The target is a DUF6193 family natural product biosynthesis protein from an unclassified Streptomyces, possibly just one domain of it.

Target sequence: MESIEEEAGSADESVAAKWADVLSCDPDLIDRAVPRTAYSHLSLRQFYPMVGHGVLFLRRSTRWPYARDVATAYPLFKGGYRVFRDSDRTELGEVDTVEEAYALIAAHLPDDCGRPSR

Starting minibinder sequence: MIEDLSHEYINSGDFRTIRLRYRLNGREYYQYVFYPAEADEPSAENLTYYSLDPDLSWAIQDLVVDEFLRRLQ

Backbone model:
């Protein structure tokens, strides 16, 4: 078992592999427009994407426990998204499109954001 | 005050996802609870939850999740 790869950059490799999985996932799990739009933001590509019941979560680590301080776009019944940051229970806004949602998320990233898993 | 609270596990991808269904003052609501698939059980420490209904307050959602967790015991 080679542990050197884990120290040298395995978090970055895990993030890239996970994005590949999420971008090609079953459309019944999530509308693919969601991860595609998130991925169009360079500042969001660094985060570990996780999918649950139609929702894309962006995490600052590849393993539990997660900080939950990158906001999430929760889809609404009538269309649009409620953009919410779970760590401090802040609603950033309710927007009509996935593009607006991820622009809002990218604009409200944590202060020392930019490095997955140290 | 919370009536007819029930839950259903649904396909979650990377998360275990539970749909909570309940009534308040005759109106039906839905709330989703997410916890990491690698965790054995949902807990106050590992939950994320959200309602698609913008009219539900955080206070109500907190109460429902607390009641749900109590019933799992």
């Amino acid at each position: 078992m080679e542990s050197i790869e884990e120290e040298a950059g395995s978090a970055d490799e895990s993030v890239a592999a996970k994005w590949a999985d999420v971008l090609s996932c079953d459309p019944d799990l999530i509308d693919r427009a969601v991860p595609r739009t998130a991925y169009s933001h360079l500042s969001l590509r660094q985060f570990y994407p996780m999918v649950g019941h139609g929702v894309l979560f962006l995490r600052r680590s590849t393993r539990w426990p997660y900080a939950r301080d990158v906001a999430t776009a929760y889809p609404l019944f009538k269309g649009g998204y409620r953009v919410f940051r779970d760590s401090d229970r802040t609603e950033l806004g309710e927007v009509d499109t996935v593009e607006e949602a991820y622009a809002l998320i990218a604009a409200h990233l944590p202060d020392d954001c930019g490095r997955p898993s140290r | 005050m919370i009536e007819d609270l029930s839950h259903e596990y649904i396909n979650s991808g990377d998360f275990r996802t539970i749909r909570l269904r309940y009534r308040l003052n005759g109106r039906e609501y839905y709330q989703y609870v997410f916890y990491p698939a690698e965790a054995d059980e949902p807990s106050a420490e590992n939950l994320t939850y959200y309602s698609l209904d913008p009219d539900l307050s955080w206070a109500i959602q907190d109460l429902v999740v607390d009641e749900f967790l109590r019933r799992l015991q």

Every structure and binding effect described here is a computed prediction, and nothing has been measured.

Problem: What happens when the binder's loop residue F15 is made smaller, with the edit F15L?

Solution: The edit is predicted to be harmless, with no gain. F15 packs against target M50, V51, G52 and F57, while leucine reaches only M50 and F57. Those remaining hydrophobic contacts may be enough. The starting design stays as the baseline.

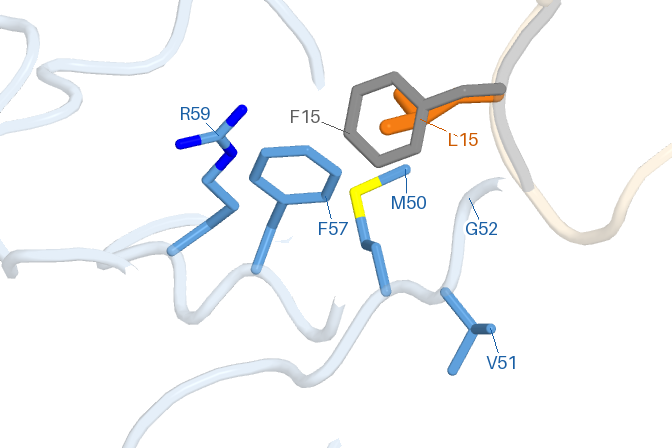
F15L beside target M50, V51, G52, F57 and R59, with the old side chain gray, the new one orange and the target's residues blue. Here and below, any dashes link polar atoms that lie close in one sampled model; some don't hold up in repeat predictions, and the text doesn't count them.

Problem: In the binder's helix, D62E lengthens an acidic side chain. Does the extra reach matter?

Solution: It is expected to make little difference. Both aspartate and glutamate form a salt bridge with target R89, whose flexible side chain can probably adjust to either. D62 stays.

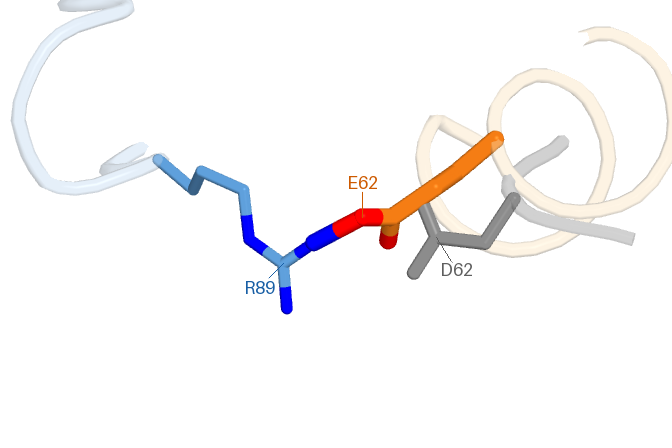
D62E with target R89.

Problem: How does L52I fare, moving a branch closer to the backbone in a binder loop?

Solution: It comes out level in the prediction and is not kept. Leucine lies against target P75, L76 and F77, and isoleucine against F77 alone, which suggests that the extra packing is worth little.

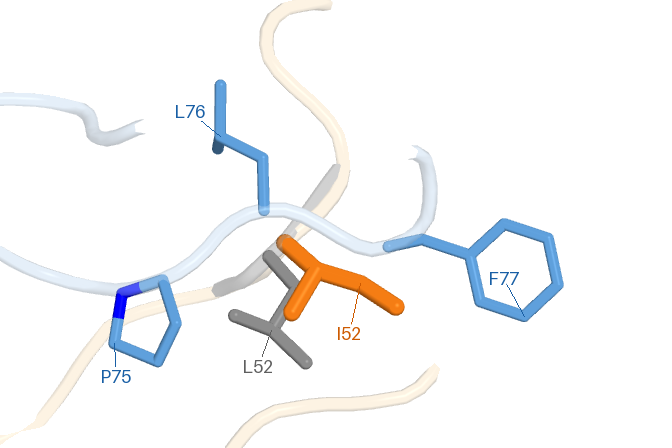
L52I near target P75, L76 and F77.

Problem: What about a polar residue at the same position, L52Q?

Solution: This edit is expected to help, and the design becomes the baseline. Glutamine gives up leucine's contact with target P75 but still packs against L76 and F77, and its backbone now hydrogen-bonds to the backbone of F77. Elsewhere, binder T17 loses touch with target H53. The gain plausibly comes from an unbranched side chain letting the backbones pair.

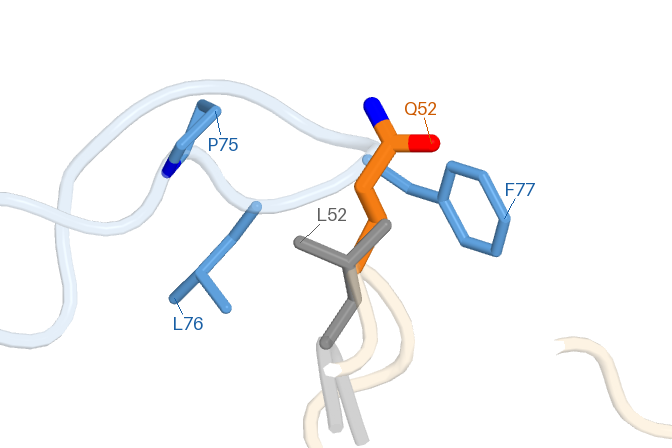
L52Q near target P75, L76 and F77.

Problem: W58I replaces a large aromatic residue in the binder's helix with a compact aliphatic one. What follows?

Solution: The edit is predicted to be harmful, so W58 stays. Tryptophan spans target Y74, R82 and F84, whereas isoleucine touches only F84, and binder F34 also loses target V55. New contacts appear, from binder P36 and E38 to target Y66 and from binder T48 to target D86, but they apparently cannot replace the broad ring.

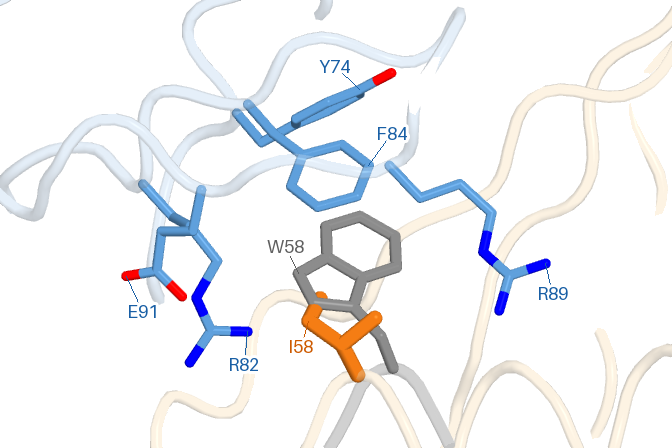
W58I among target Y74, R82, F84, R89 and E91.

Problem: What does adding a methyl group to a binder loop do, as in G13A?

Solution: The predicted effect is neutral. Glycine only grazes target L29 and V51. Alanine packs against V51, but neighboring binder S12 stops packing against target H53, so the changes may cancel. The baseline keeps G13.

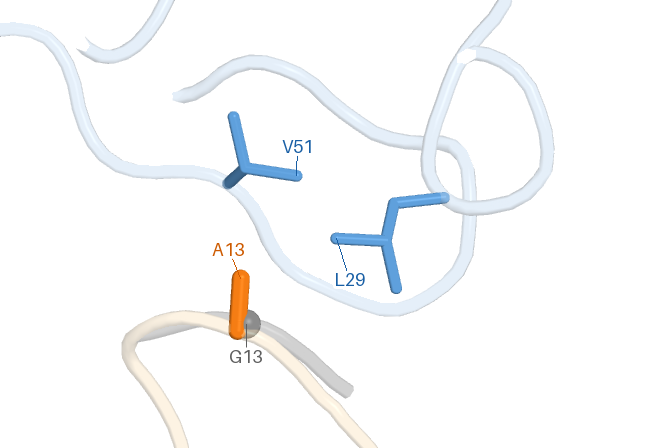
G13A with target L29 and V51.

Problem: Q52R puts a positive charge in the binder loop beside target F77. How does it compare?

Solution: It is predicted to be harmless, though no improvement, and Q52 remains. Arginine reproduces both the packing against target L76 and F77 and the backbone hydrogen bond with F77. This fits the idea that the position benefits from a long, unbranched stem, with the group at its tip mattering less.

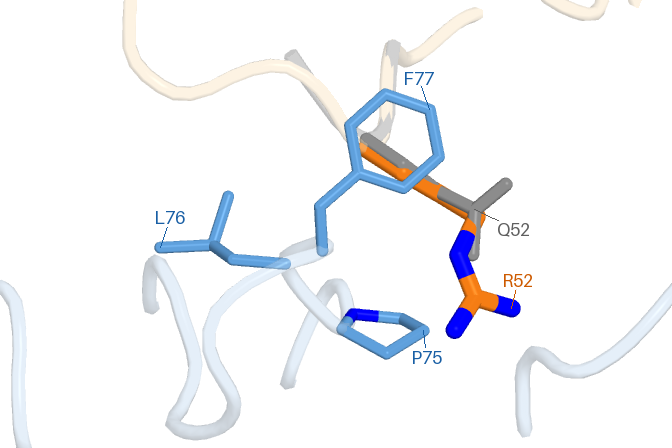
Q52R near target P75, L76 and F77.

Problem: Back at the binder's glycine, what does the longer side chain of G13Q do?

Solution: The design comes out neither ahead nor behind in the prediction. Glutamine reaches target L29, which glycine hardly touches, and binder E45 gains a backbone hydrogen bond to target R68. However, binder S12 loses its packing and hydrogen bond with target H53. As with alanine, this looks like an even trade, and G13 stays.

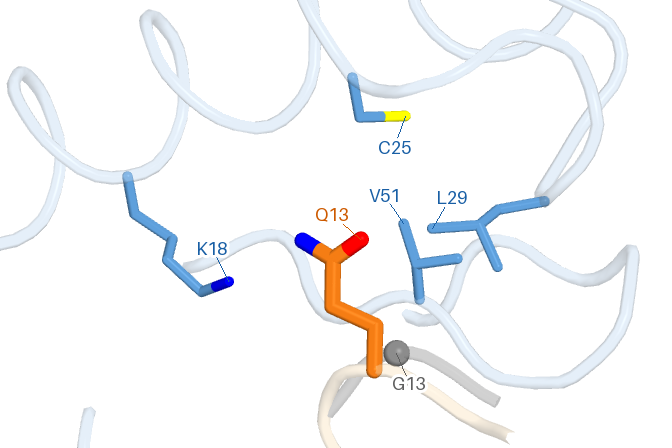
G13Q with target K18, C25, L29 and V51.

Problem: P54E exchanges a rigid proline in a binder loop for a flexible acid. What is the effect?

Solution: The edit is predicted to be helpful and joins Q52 in the baseline. Glutamate retains proline's backbone hydrogen bond to target R82 and adds packing against target K78. Elsewhere, binder E45 gains a backbone hydrogen bond to target R68, and binder T48 meets target Y74. A negative charge should suit the neighborhood of K78 and R82, although no salt bridge is modelled.

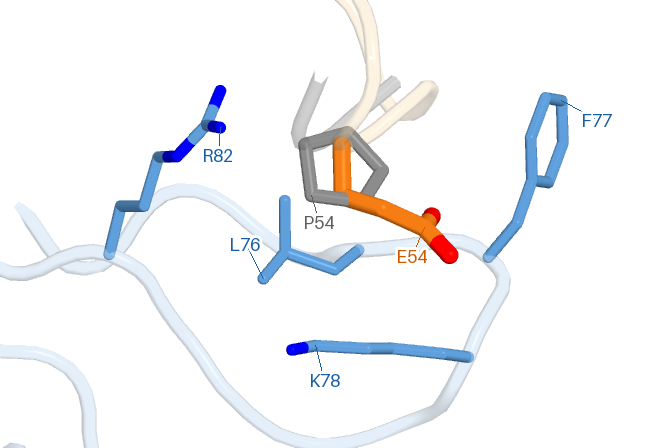
P54E beside target L76, F77, K78 and R82.

Problem: W58F keeps an aromatic ring in the binder's helix but shrinks it. How does that turn out?

Solution: It is expected to hurt and is dropped. In the current baseline, tryptophan packs against target Y74 and F84. Phenylalanine touches R82 and F84 but misses Y74. Binder F34 also loses target V55, and binder T48 loses a hydrogen bond to target R68. Being aromatic does not seem sufficient here.

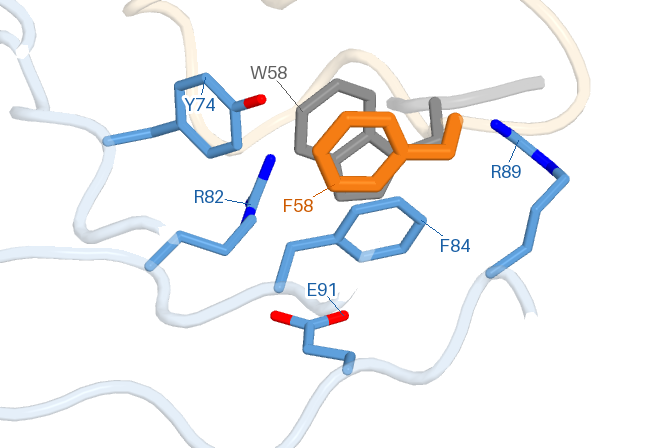
W58F among target Y74, R82, F84, R89 and E91.

Problem: What if the nearby binder loop takes on an aromatic ring, through L56F?

Solution: This design comes out far behind in the prediction, so L56 stays. Leucine's backbone hydrogen-bonds to target R82, and phenylalanine replaces that bond with packing against R82. The binder also loses contacts from F34, E45 and T48 to target V55, R68 and Y74, respectively, while gaining others with target H53, Y66 and R89. The bulkier ring may shift how the whole binder sits.

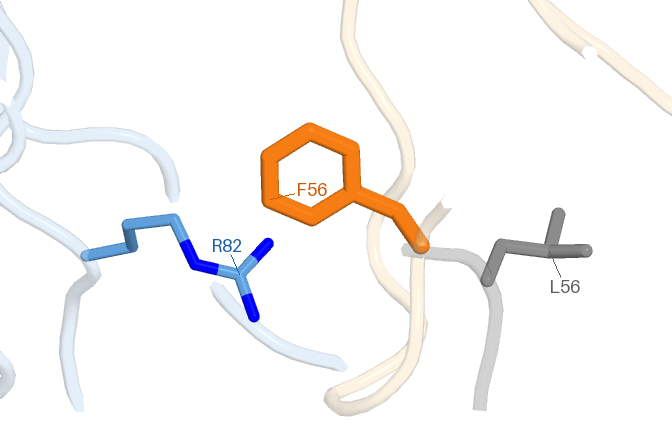
L56F with target R82.

Problem: P36I replaces another of the binder's loop prolines. Does it change anything?

Solution: It is expected to leave binding much as it is. Proline packs against target W64, and isoleucine against both W64 and Y66. Either nonpolar side chain seems to suit this aromatic surface, and the added contact brings no clear benefit. P36 is retained.

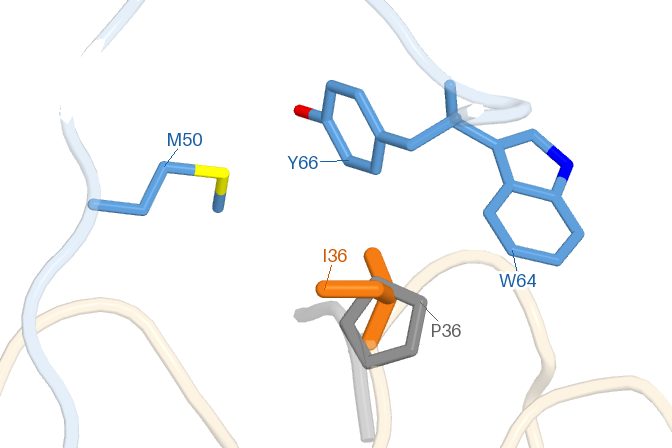
P36I near target M50, W64 and Y66.

Problem: How does the binder respond when E45M removes a charge from one of its loops?

Solution: The edit is predicted to be harmful and is not carried forward. E45 makes a backbone hydrogen bond to target R68, while methionine scarcely reaches that residue. Binder T48 loses its own hydrogen bond to R68, and binder F34 loses target V55. Although the bond from E45 uses its backbone, the negative side chain may help hold the loop near the arginine.

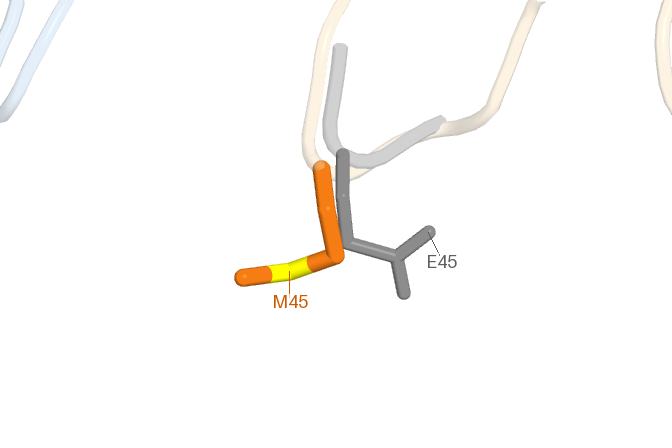
E45M, with no target residue close enough to be drawn.

Problem: Farther along that binder loop, L47V shortens a hydrophobic side chain. What is the result?

Solution: The design comes out ahead in the prediction, and V47 joins Q52 and E54 in the baseline. Leucine and valine make the same backbone hydrogen bond to target R68, and binder T48 actually loses its contacts with target R68 and Y74. The contacts do not explain this gain. Valine's liking for extended backbones might steady the start of the next strand, but that is conjecture.

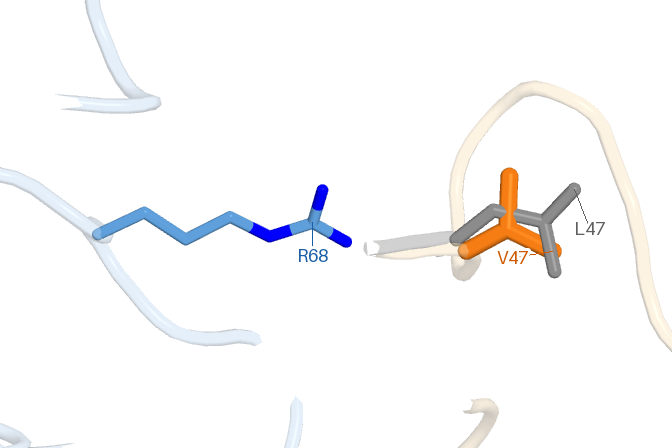
L47V with target R68.

Problem: What does W58L do, placing a residue that favors helices in the binder's helix?

Solution: It is expected to hurt badly, and the baseline is unchanged. Tryptophan here covers target Y74, R82 and F84. Leucine keeps F84 and picks up R89 but leaves Y74 and R82, and binder L56 loses its backbone hydrogen bond to target R82. The large ring may therefore also help position that arginine.

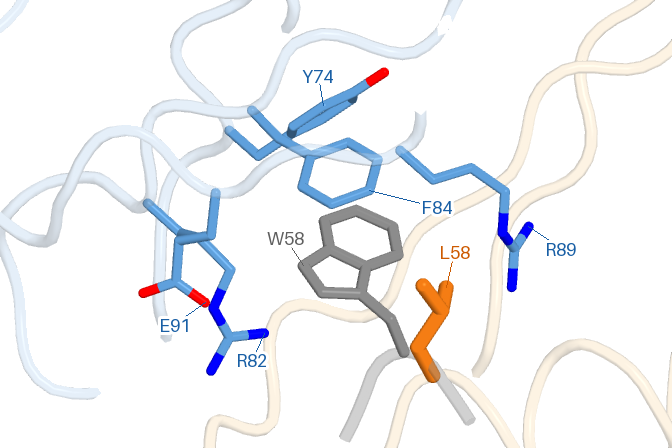
W58L among target Y74, R82, F84, R89 and E91.

Problem: E54M gives the binder loop an uncharged side chain of similar length. Does the charge matter?

Solution: Apparently so, since the edit is predicted to be harmful, and E54 stays. Methionine packs against target K78 and keeps the backbone hydrogen bond to target R82, just as glutamate does. With the contacts unchanged, the likeliest inference is that glutamate adds a general attraction to these positive residues.

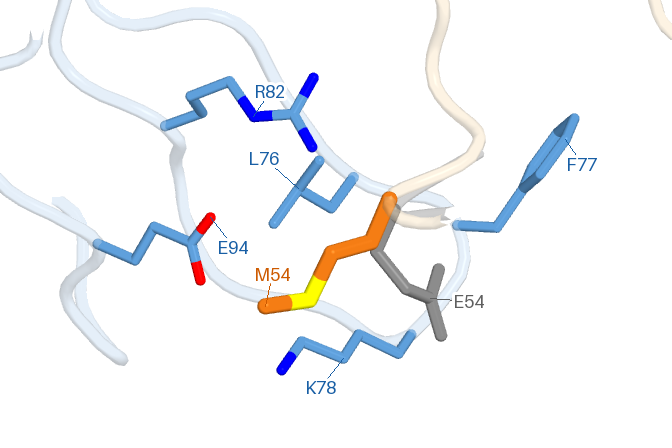
E54M beside target L76, F77, K78, R82 and E94.

Problem: And what of a small polar residue in the binder's helix, W58N?

Solution: The prediction puts this design far behind, so it is set aside. Of tryptophan's partners on the target, Y74, R82 and F84, asparagine retains only F84. Binder L56 again loses its hydrogen bond to target R82, and binder F15 loses target G52. New packing from binder T48 and Y49 to target D86 and R89 does not compensate. Like the other replacements, asparagine misses target Y74, probably because it is too small to span the patch.

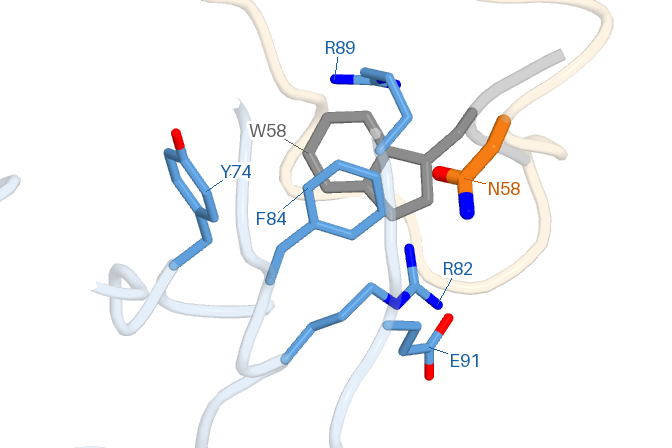
W58N among target Y74, R82, F84, R89 and E91.

The best design overall carries L47V, L52Q and P54E. It comes out far ahead of the starting design in the prediction, and its interface is modelled with confidence.

Final sequence: MIEDLSHEYINSGDFRTIRLRYRLNGREYYQYVFYPAEADEPSAENVTYYSQDEDLSWAIQDLVVDEFLRRLQ

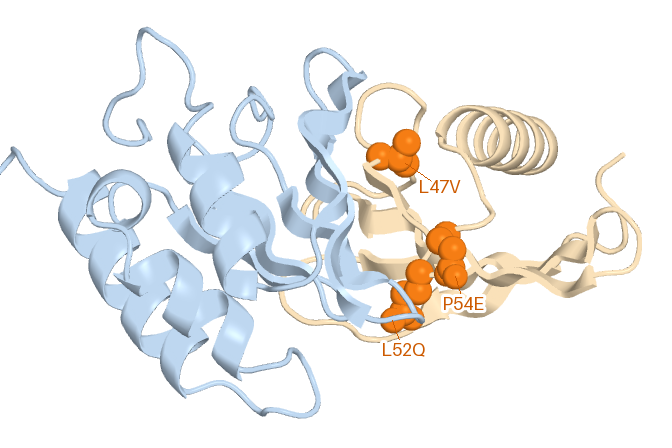
The whole final complex, with the target pale blue, the binder pale orange and the side chains that differ from the start as orange spheres.

For this target, the predictions favor a tryptophan at binder position 58, lying across target Y74, R82 and F84. They also favor loops whose backbones hydrogen-bond to the target: binder positions 45 to 47 with R68, 52 with F77, and 54 and 56 with R82. On the binder, that means glutamate at 45 and 54, valine at 47, a long unbranched polar residue at 52, and leucine at 56.

Binder D14 forms a salt bridge with target K18 and hydrogen bonds with target V51, while binder Y32, F34 and Y50 gather around target H53 and V55, though no edit tests these positions. The binder has some freedom at 13, in the choice of nonpolar residue at 15 and 36, and in the choice of acid at 62. The changes to avoid, by these predictions, are a smaller side chain at 58, phenylalanine at 56, and methionine in place of the acids at 45 and 54.